# A nanobody against a putative transcriptional regulator from Abditibacterium utsteinense

The surface covered by this nanobody was largely helical, with short loops and a mix of charged and hydrophobic side chains. The target was a putative transcriptional regulator from Abditibacterium utsteinense, possibly just one domain of it.

Target sequence: MTWMIRTKFEELRLKKLRDVGVTRLPLQQIAKETGLSFTTLQRLSAETNTRVDYATLDVLCRYFDCTVCELLQYVPNNQE

Starting nanobody: QVQLQESGGGLVQAGGSLRLSCAASGSISSRASMTWYRQAPGKQREWVATMNFYGRPNYASSVEGRFTLSRDNAKNTVYLQMNSLKPEDTAVYYCNLKQRGKYYWGQGTQVTVSS

Co-folded model of the target and the binder:
């Protein structure tokens, strides 16, 4: 895999789980709470998405109380 | 800051109803979300229902069709109407408020459903 952009969805999900003080935050709950489809969330969690809408970014940033830079990270290829 | 007070719990027969209240002291944002969780003895705290930041109610599948959220903004109170109660609904019910990036918990209210 040579993708240079990471989606830090799982890190944010685990942070929210800790901040709320619960042991589970399943994708179905997130889907219901955000209005995003379960399939969209599965792709974000597995980092198999190849694009993301601005509307999706807006909802996720509001849900996780984060900036776009905390959700998406450029990770340069460390090849020579 | 904000303090939450749950009320309305008690003992009820299976098939009965209870209405839980979560009253907030202090200012509540119109974009705040209010979530009910419950915890039965020996189990993890589980999600029940959320009034999300769009103001729409959402429910766990185990309670959908039986429980209804509503809000009274004048009283800064969210209600959970619980109908057709079952023994498996027995738990301490907790209210959680999220606003301005912070979470607040109430003390919980006991709901006991006898068969």

Every structure was predicted, and every outcome was computed from those structures rather than measured. Numbering runs sequentially along each chain, not by an antibody scheme. All replacements were in the nanobody, and each candidate was built on and compared with the reference, the best design up to that point.

## 1. K98→L

K98 in CDR3 formed a salt bridge with the target's D65 and hydrogen bonds to the backbone of its R62 and Y63, while lying near its like-charged K16. With leucine there, the candidate came out far behind in the prediction. Leucine only rested against D65, and despite new backbone bonds from the binder's R100 and G101, its N58 and W105 lost hydrogen bonds. The site probably needed lysine's long reach and polar tip.

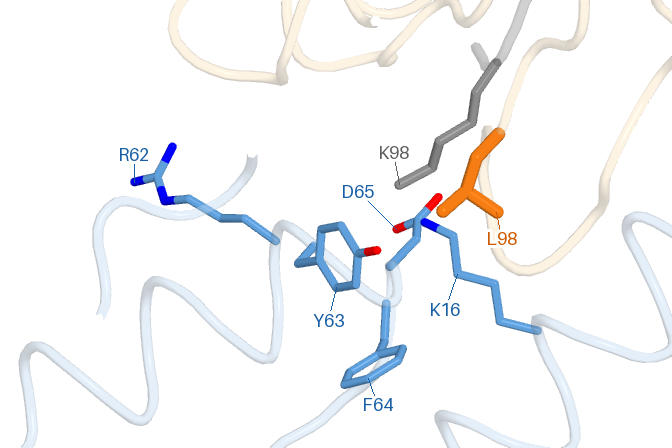
K98→L near the target's K16, R62, Y63 and D65, with the old side chain gray, the new one orange and target residues blue. These views use one predicted model apiece and draw its polar contacts as dashes; the discussion ignores those that don't recur across predictions.

## 2. Y103→Q

Y103 in CDR3 hydrogen-bonded to the target's K16 and lay against its D19 and V20. Glutamine was expected to give a much weaker binder. No reliable pose emerged, suggesting that a flexible amide could not substitute for a broad ring.

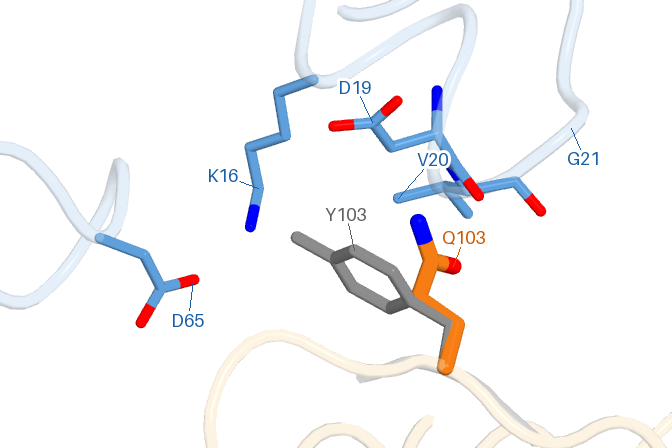
Y103→Q laid onto the earlier design's pose, near the target's K16, D19 and V20.

## 3. N96→W

N96 in CDR3 only grazed the target's V20. The tryptophan candidate ranked far lower. Its placement was uncertain, and there may have been no room for so large a residue.

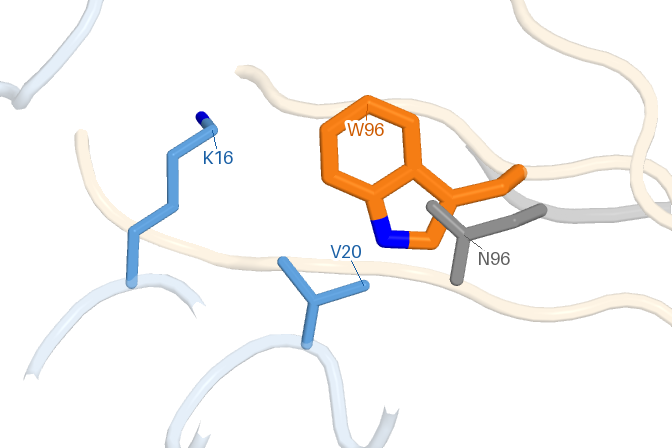
N96→W beside the target's K16 and V20.

## 4. N52→S

N52 in CDR2 hydrogen-bonded to the backbone of the target's E33. The modelled interaction got weaker with serine, which held no steady contact and was probably too short to make that bond.

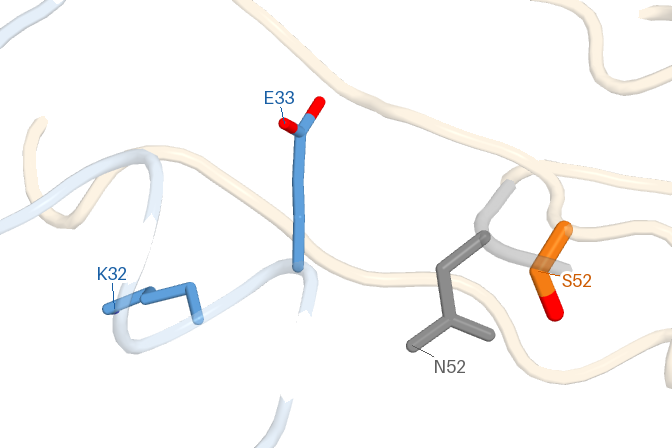
N52→S beside the target's K32 and E33.

## 5. Y59→F

Y59 in CDR2 bonded to the target's K32 through its own backbone. Phenylalanine left the ranking about level, so the reference stayed. The bond persisted, as expected for one that did not involve the hydroxyl.

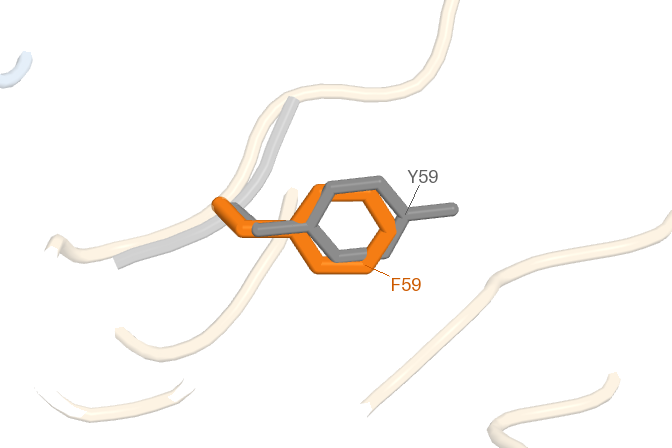
Y59→F, with no target residue close enough to be drawn.

## 6. F53→W and G101→R

F53 in CDR2 leaned on the target's R62 and Y63, while G101 in CDR3 scarcely reached its D65. The pair was superior by the score and became the reference. W53 additionally covered the target's T34 and V59, and R101 settled against D65. A broader ring and a positive charge near an acid were both plausible gains, but neither was tested alone.

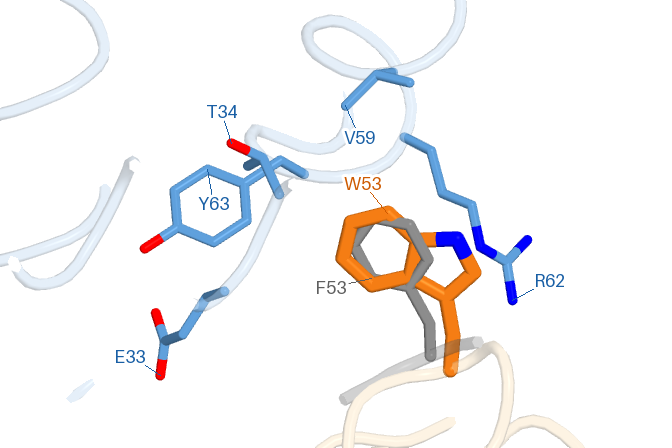
F53→W among the target's T34, V59, R62 and Y63.

## 7. R31→H, N52→T and R56→L

R31 in CDR1 sat near the target's like-charged R62. In CDR2, N52 bonded to the target's E33 backbone, and R56 brushed its K32, T34 and G35. This candidate fell far behind in the prediction. It had no dependable pose. Losing N52 may have contributed, as with serine, but the three effects could not be separated.

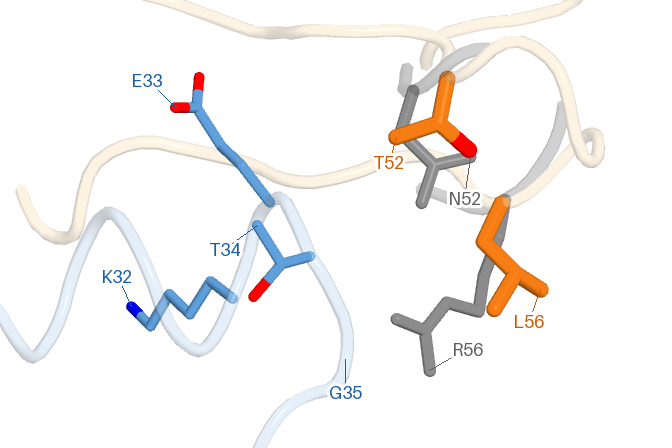
N52→T and R56→L near the target's K32, E33, T34 and G35.

## 8. T50→A, R56→K and Y103→R

T50 in CDR2 lay against the target's E33 and hydrogen-bonded to it, R56 was peripheral, and Y103 covered the target's K16, D19 and V20. A much weaker binder was predicted, with no trustworthy pose. Removing T50's hydroxyl or exchanging the ring for a positive charge near K16 could each have been responsible.

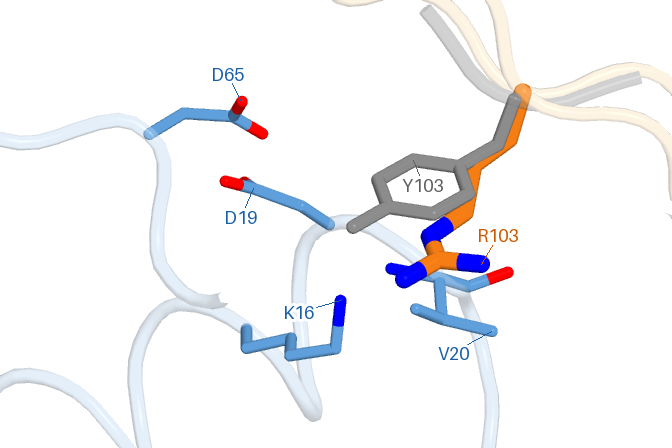
Y103→R laid onto the earlier design's pose, near the target's K16, D19 and V20.

## 9. R31→D, W53→V and R101→G

R31 lay near the target's R62, W53 spanned its T34, V59, R62 and Y63, and R101 touched its D65. The combination was inferior by the score. Neither D31 nor V53 kept a steady contact, G101 hardly reached D65, and the binder's N52 lost its hydrogen bond. Any relief of charge repulsion was apparently outweighed by the lost packing.

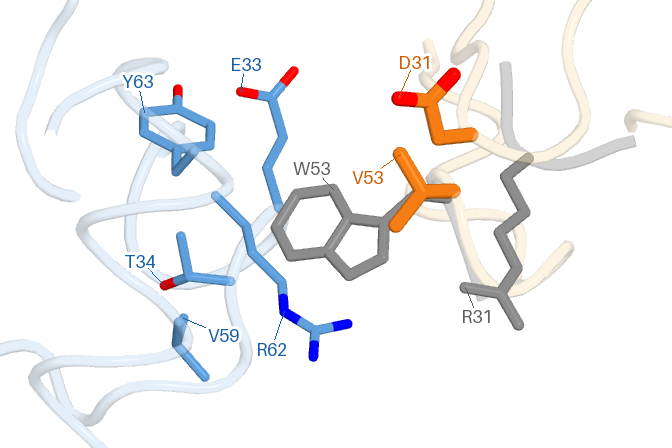
W53→V and R31→D, with the target's T34, V59, R62 and Y63.

## 10. Y103→W

Y103 still bonded to the target's K16 and rested on its D19 and V20. With tryptophan, the candidate ranked lower. W103 covered all three and bonded to D19, and the binder's R45 gained a bond to the V20 backbone. However, K98 lost its bonds to the target's R62 and Y63 backbone, so the larger ring may have gained local contact at a cost elsewhere in CDR3.

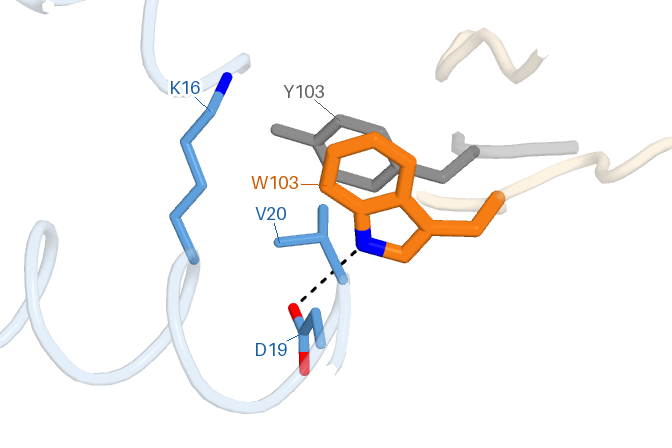
Y103→W at the target's K16, D19 and V20, with the old binder laid onto the new pose.

## 11. N58→A

N58 in CDR2 touched the target's K32 and hydrogen-bonded to its backbone. Alanine came out ahead in the prediction and was carried forward. It kept the packing but gave up the bond, so the contacts did not explain the gain; a smaller residue may simply have fitted more easily.

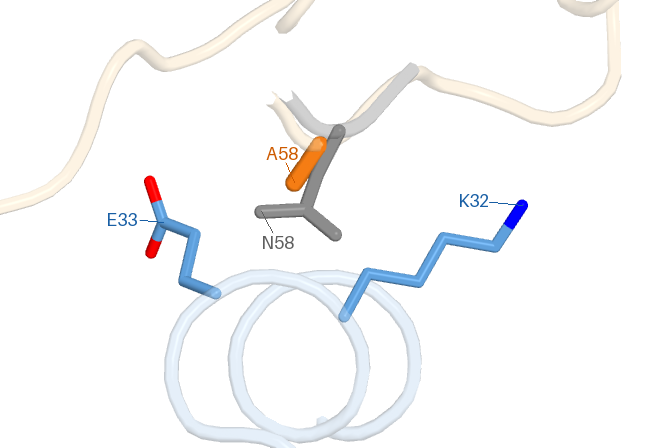
N58→A beside the target's K32 and E33.

## 12. A32→I, Y59→L and Y103→W

The binder's A32 in CDR1 had no steady contact, its Y59 made a backbone bond to the target's K32, and its Y103 met the target's K16, D19 and V20. The modelled interaction got stronger, and all three replacements entered the reference.

I32 still had no steady contact, and L59 kept the backbone bond. W103 again bonded to D19, while the binder's R45 engaged the target's V20 and V22. K98 moved away from K16 and lost its D65 salt bridge, but now bonded to the target's F64 backbone. Since tryptophan alone had ranked lower, its value seemed to depend on the accompanying replacements or the earlier N58→A.

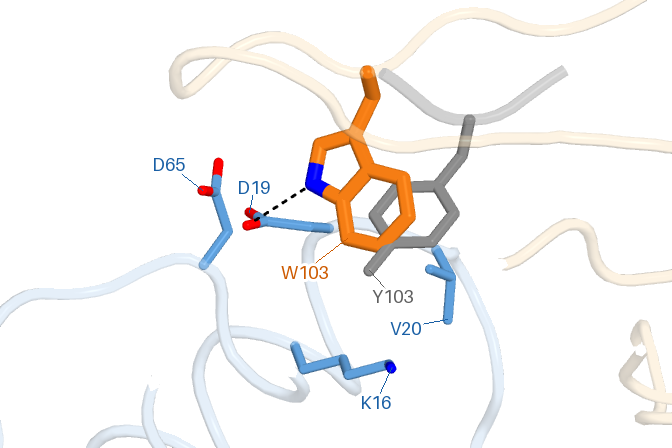
Y103→W near the target's K16, D19, V20 and D65.

## 13. A58→P and K98→H

A58 lay against the target's K32 and E33, and K98 bonded to its F64 backbone and touched its D65. This pair was far inferior by the score. Proline kept alanine's contacts, while histidine bonded to D65 instead of the backbone, and W53 slipped off the target's V59 and Y63. Either a shorter residue at 98 or a stiffened CDR2 might have shifted the fit.

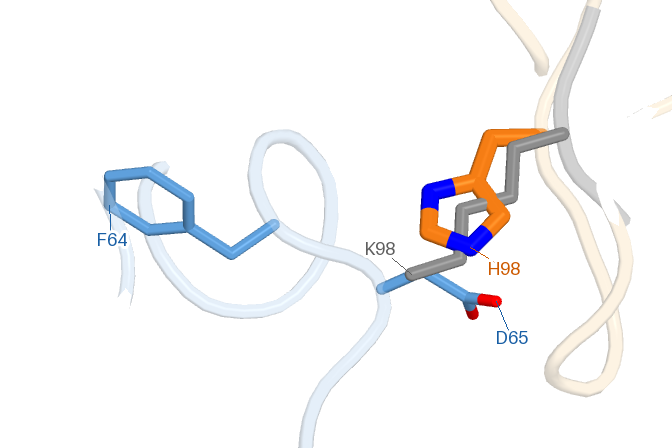
K98→H beside the target's F64 and D65.

## 14. R56→W, L59→Y and R100→K

R56 skimmed the target's G35, L59 made the backbone bond to its K32, and R100 in CDR3 just reached its D65. The prediction was essentially unchanged, and the reference was kept. W56 rested on G35 and the other contacts stayed as they were, suggesting tolerant positions at the rim.

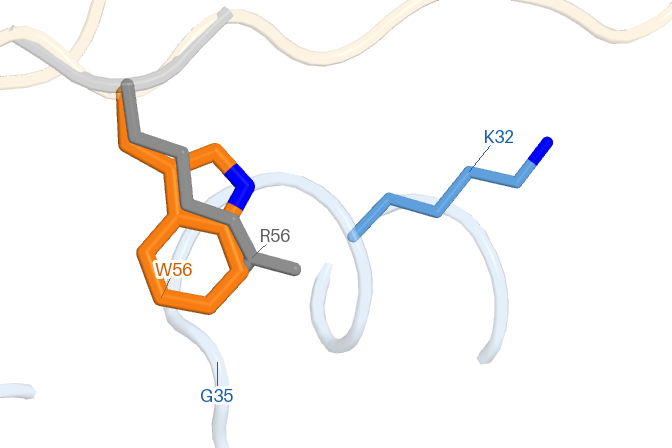
R56→W near the target's K32 and G35.

## 15. A58→R and R100→Y

A58 sat against the target's K32 and E33, while R100 made only glancing contact with its D65. The candidate ranked far lower and could not be placed with confidence. A long positive side chain beside K32 was a plausible cause, though the tyrosine could not be excluded.

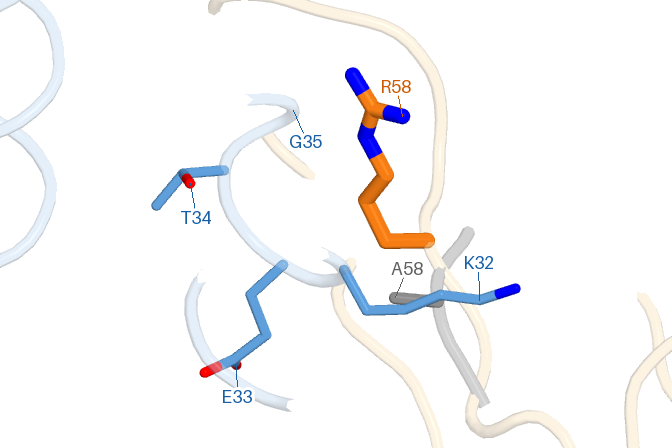
A58→R near the target's K32, E33, T34 and G35.

## 16. I32→N, W53→I and A58→N

The binder's I32 had no steady contact, W53 covered the target's T34, V59, R62 and Y63, and A58 touched its K32 and E33. The result was expected to be a much weaker binder, and no convincing pose was found. It removed the ring at 53 and undid the favorable alanine at 58, but the share of each replacement was unresolved.

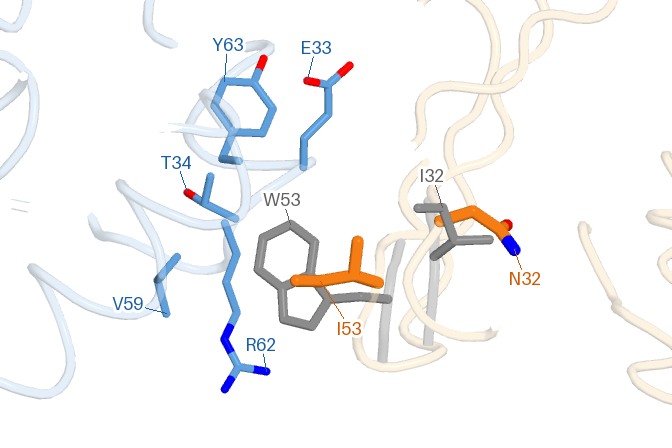
W53→I and I32→N, with the target's T34, V59, R62 and Y63.

## What the predictions favored

Candidate 12 was the best overall and ranked far above the start, with a confidently predicted interface. It carried A32→I, F53→W, N58→A, Y59→L, G101→R and Y103→W.

Final nanobody: QVQLQESGGGLVQAGGSLRLSCAASGSISSRISMTWYRQAPGKQREWVATMNWYGRPALASSVEGRFTLSRDNAKNTVYLQMNSLKPEDTAVYYCNLKQRRKWYWGQGTQVTVSS

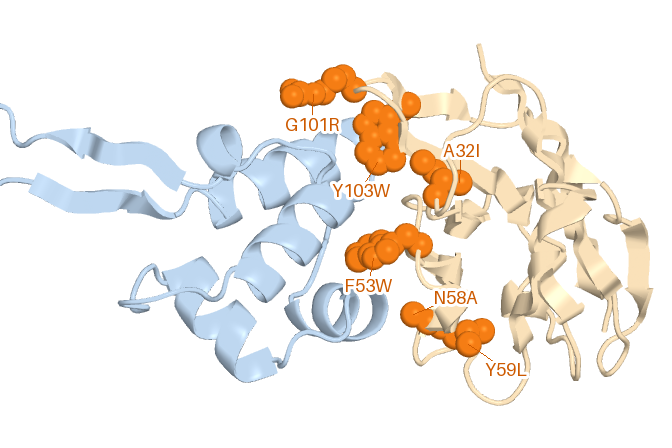
The final complex, with the target pale blue, the binder pale orange and side chains that differ from the start as orange spheres.

The predictions favored two aromatic anchors on the binder: W53 over the target's T34, V59, R62 and Y63, and a ring at 103 over its K16, D19 and V20. Tryptophan at 103 came out ahead only in combination. The framework's Y37, R45 and W105 added cover around the target's V20 and V22.

Around the target's K32 and E33, the preferred binder had hydrogen-bonding T50 and N52, a small residue at 58, and E64 as a salt-bridge partner for K32. Binder position 59 worked through its backbone and accepted several side chains. Near the target's D65, K98 reached the backbone, while R101 paired with the target's E70.

On this evidence, the changes to avoid were removing either ring, replacing N52 or K98, and adding bulk at 96 or probably 58, although several of these were tested only alongside other replacements.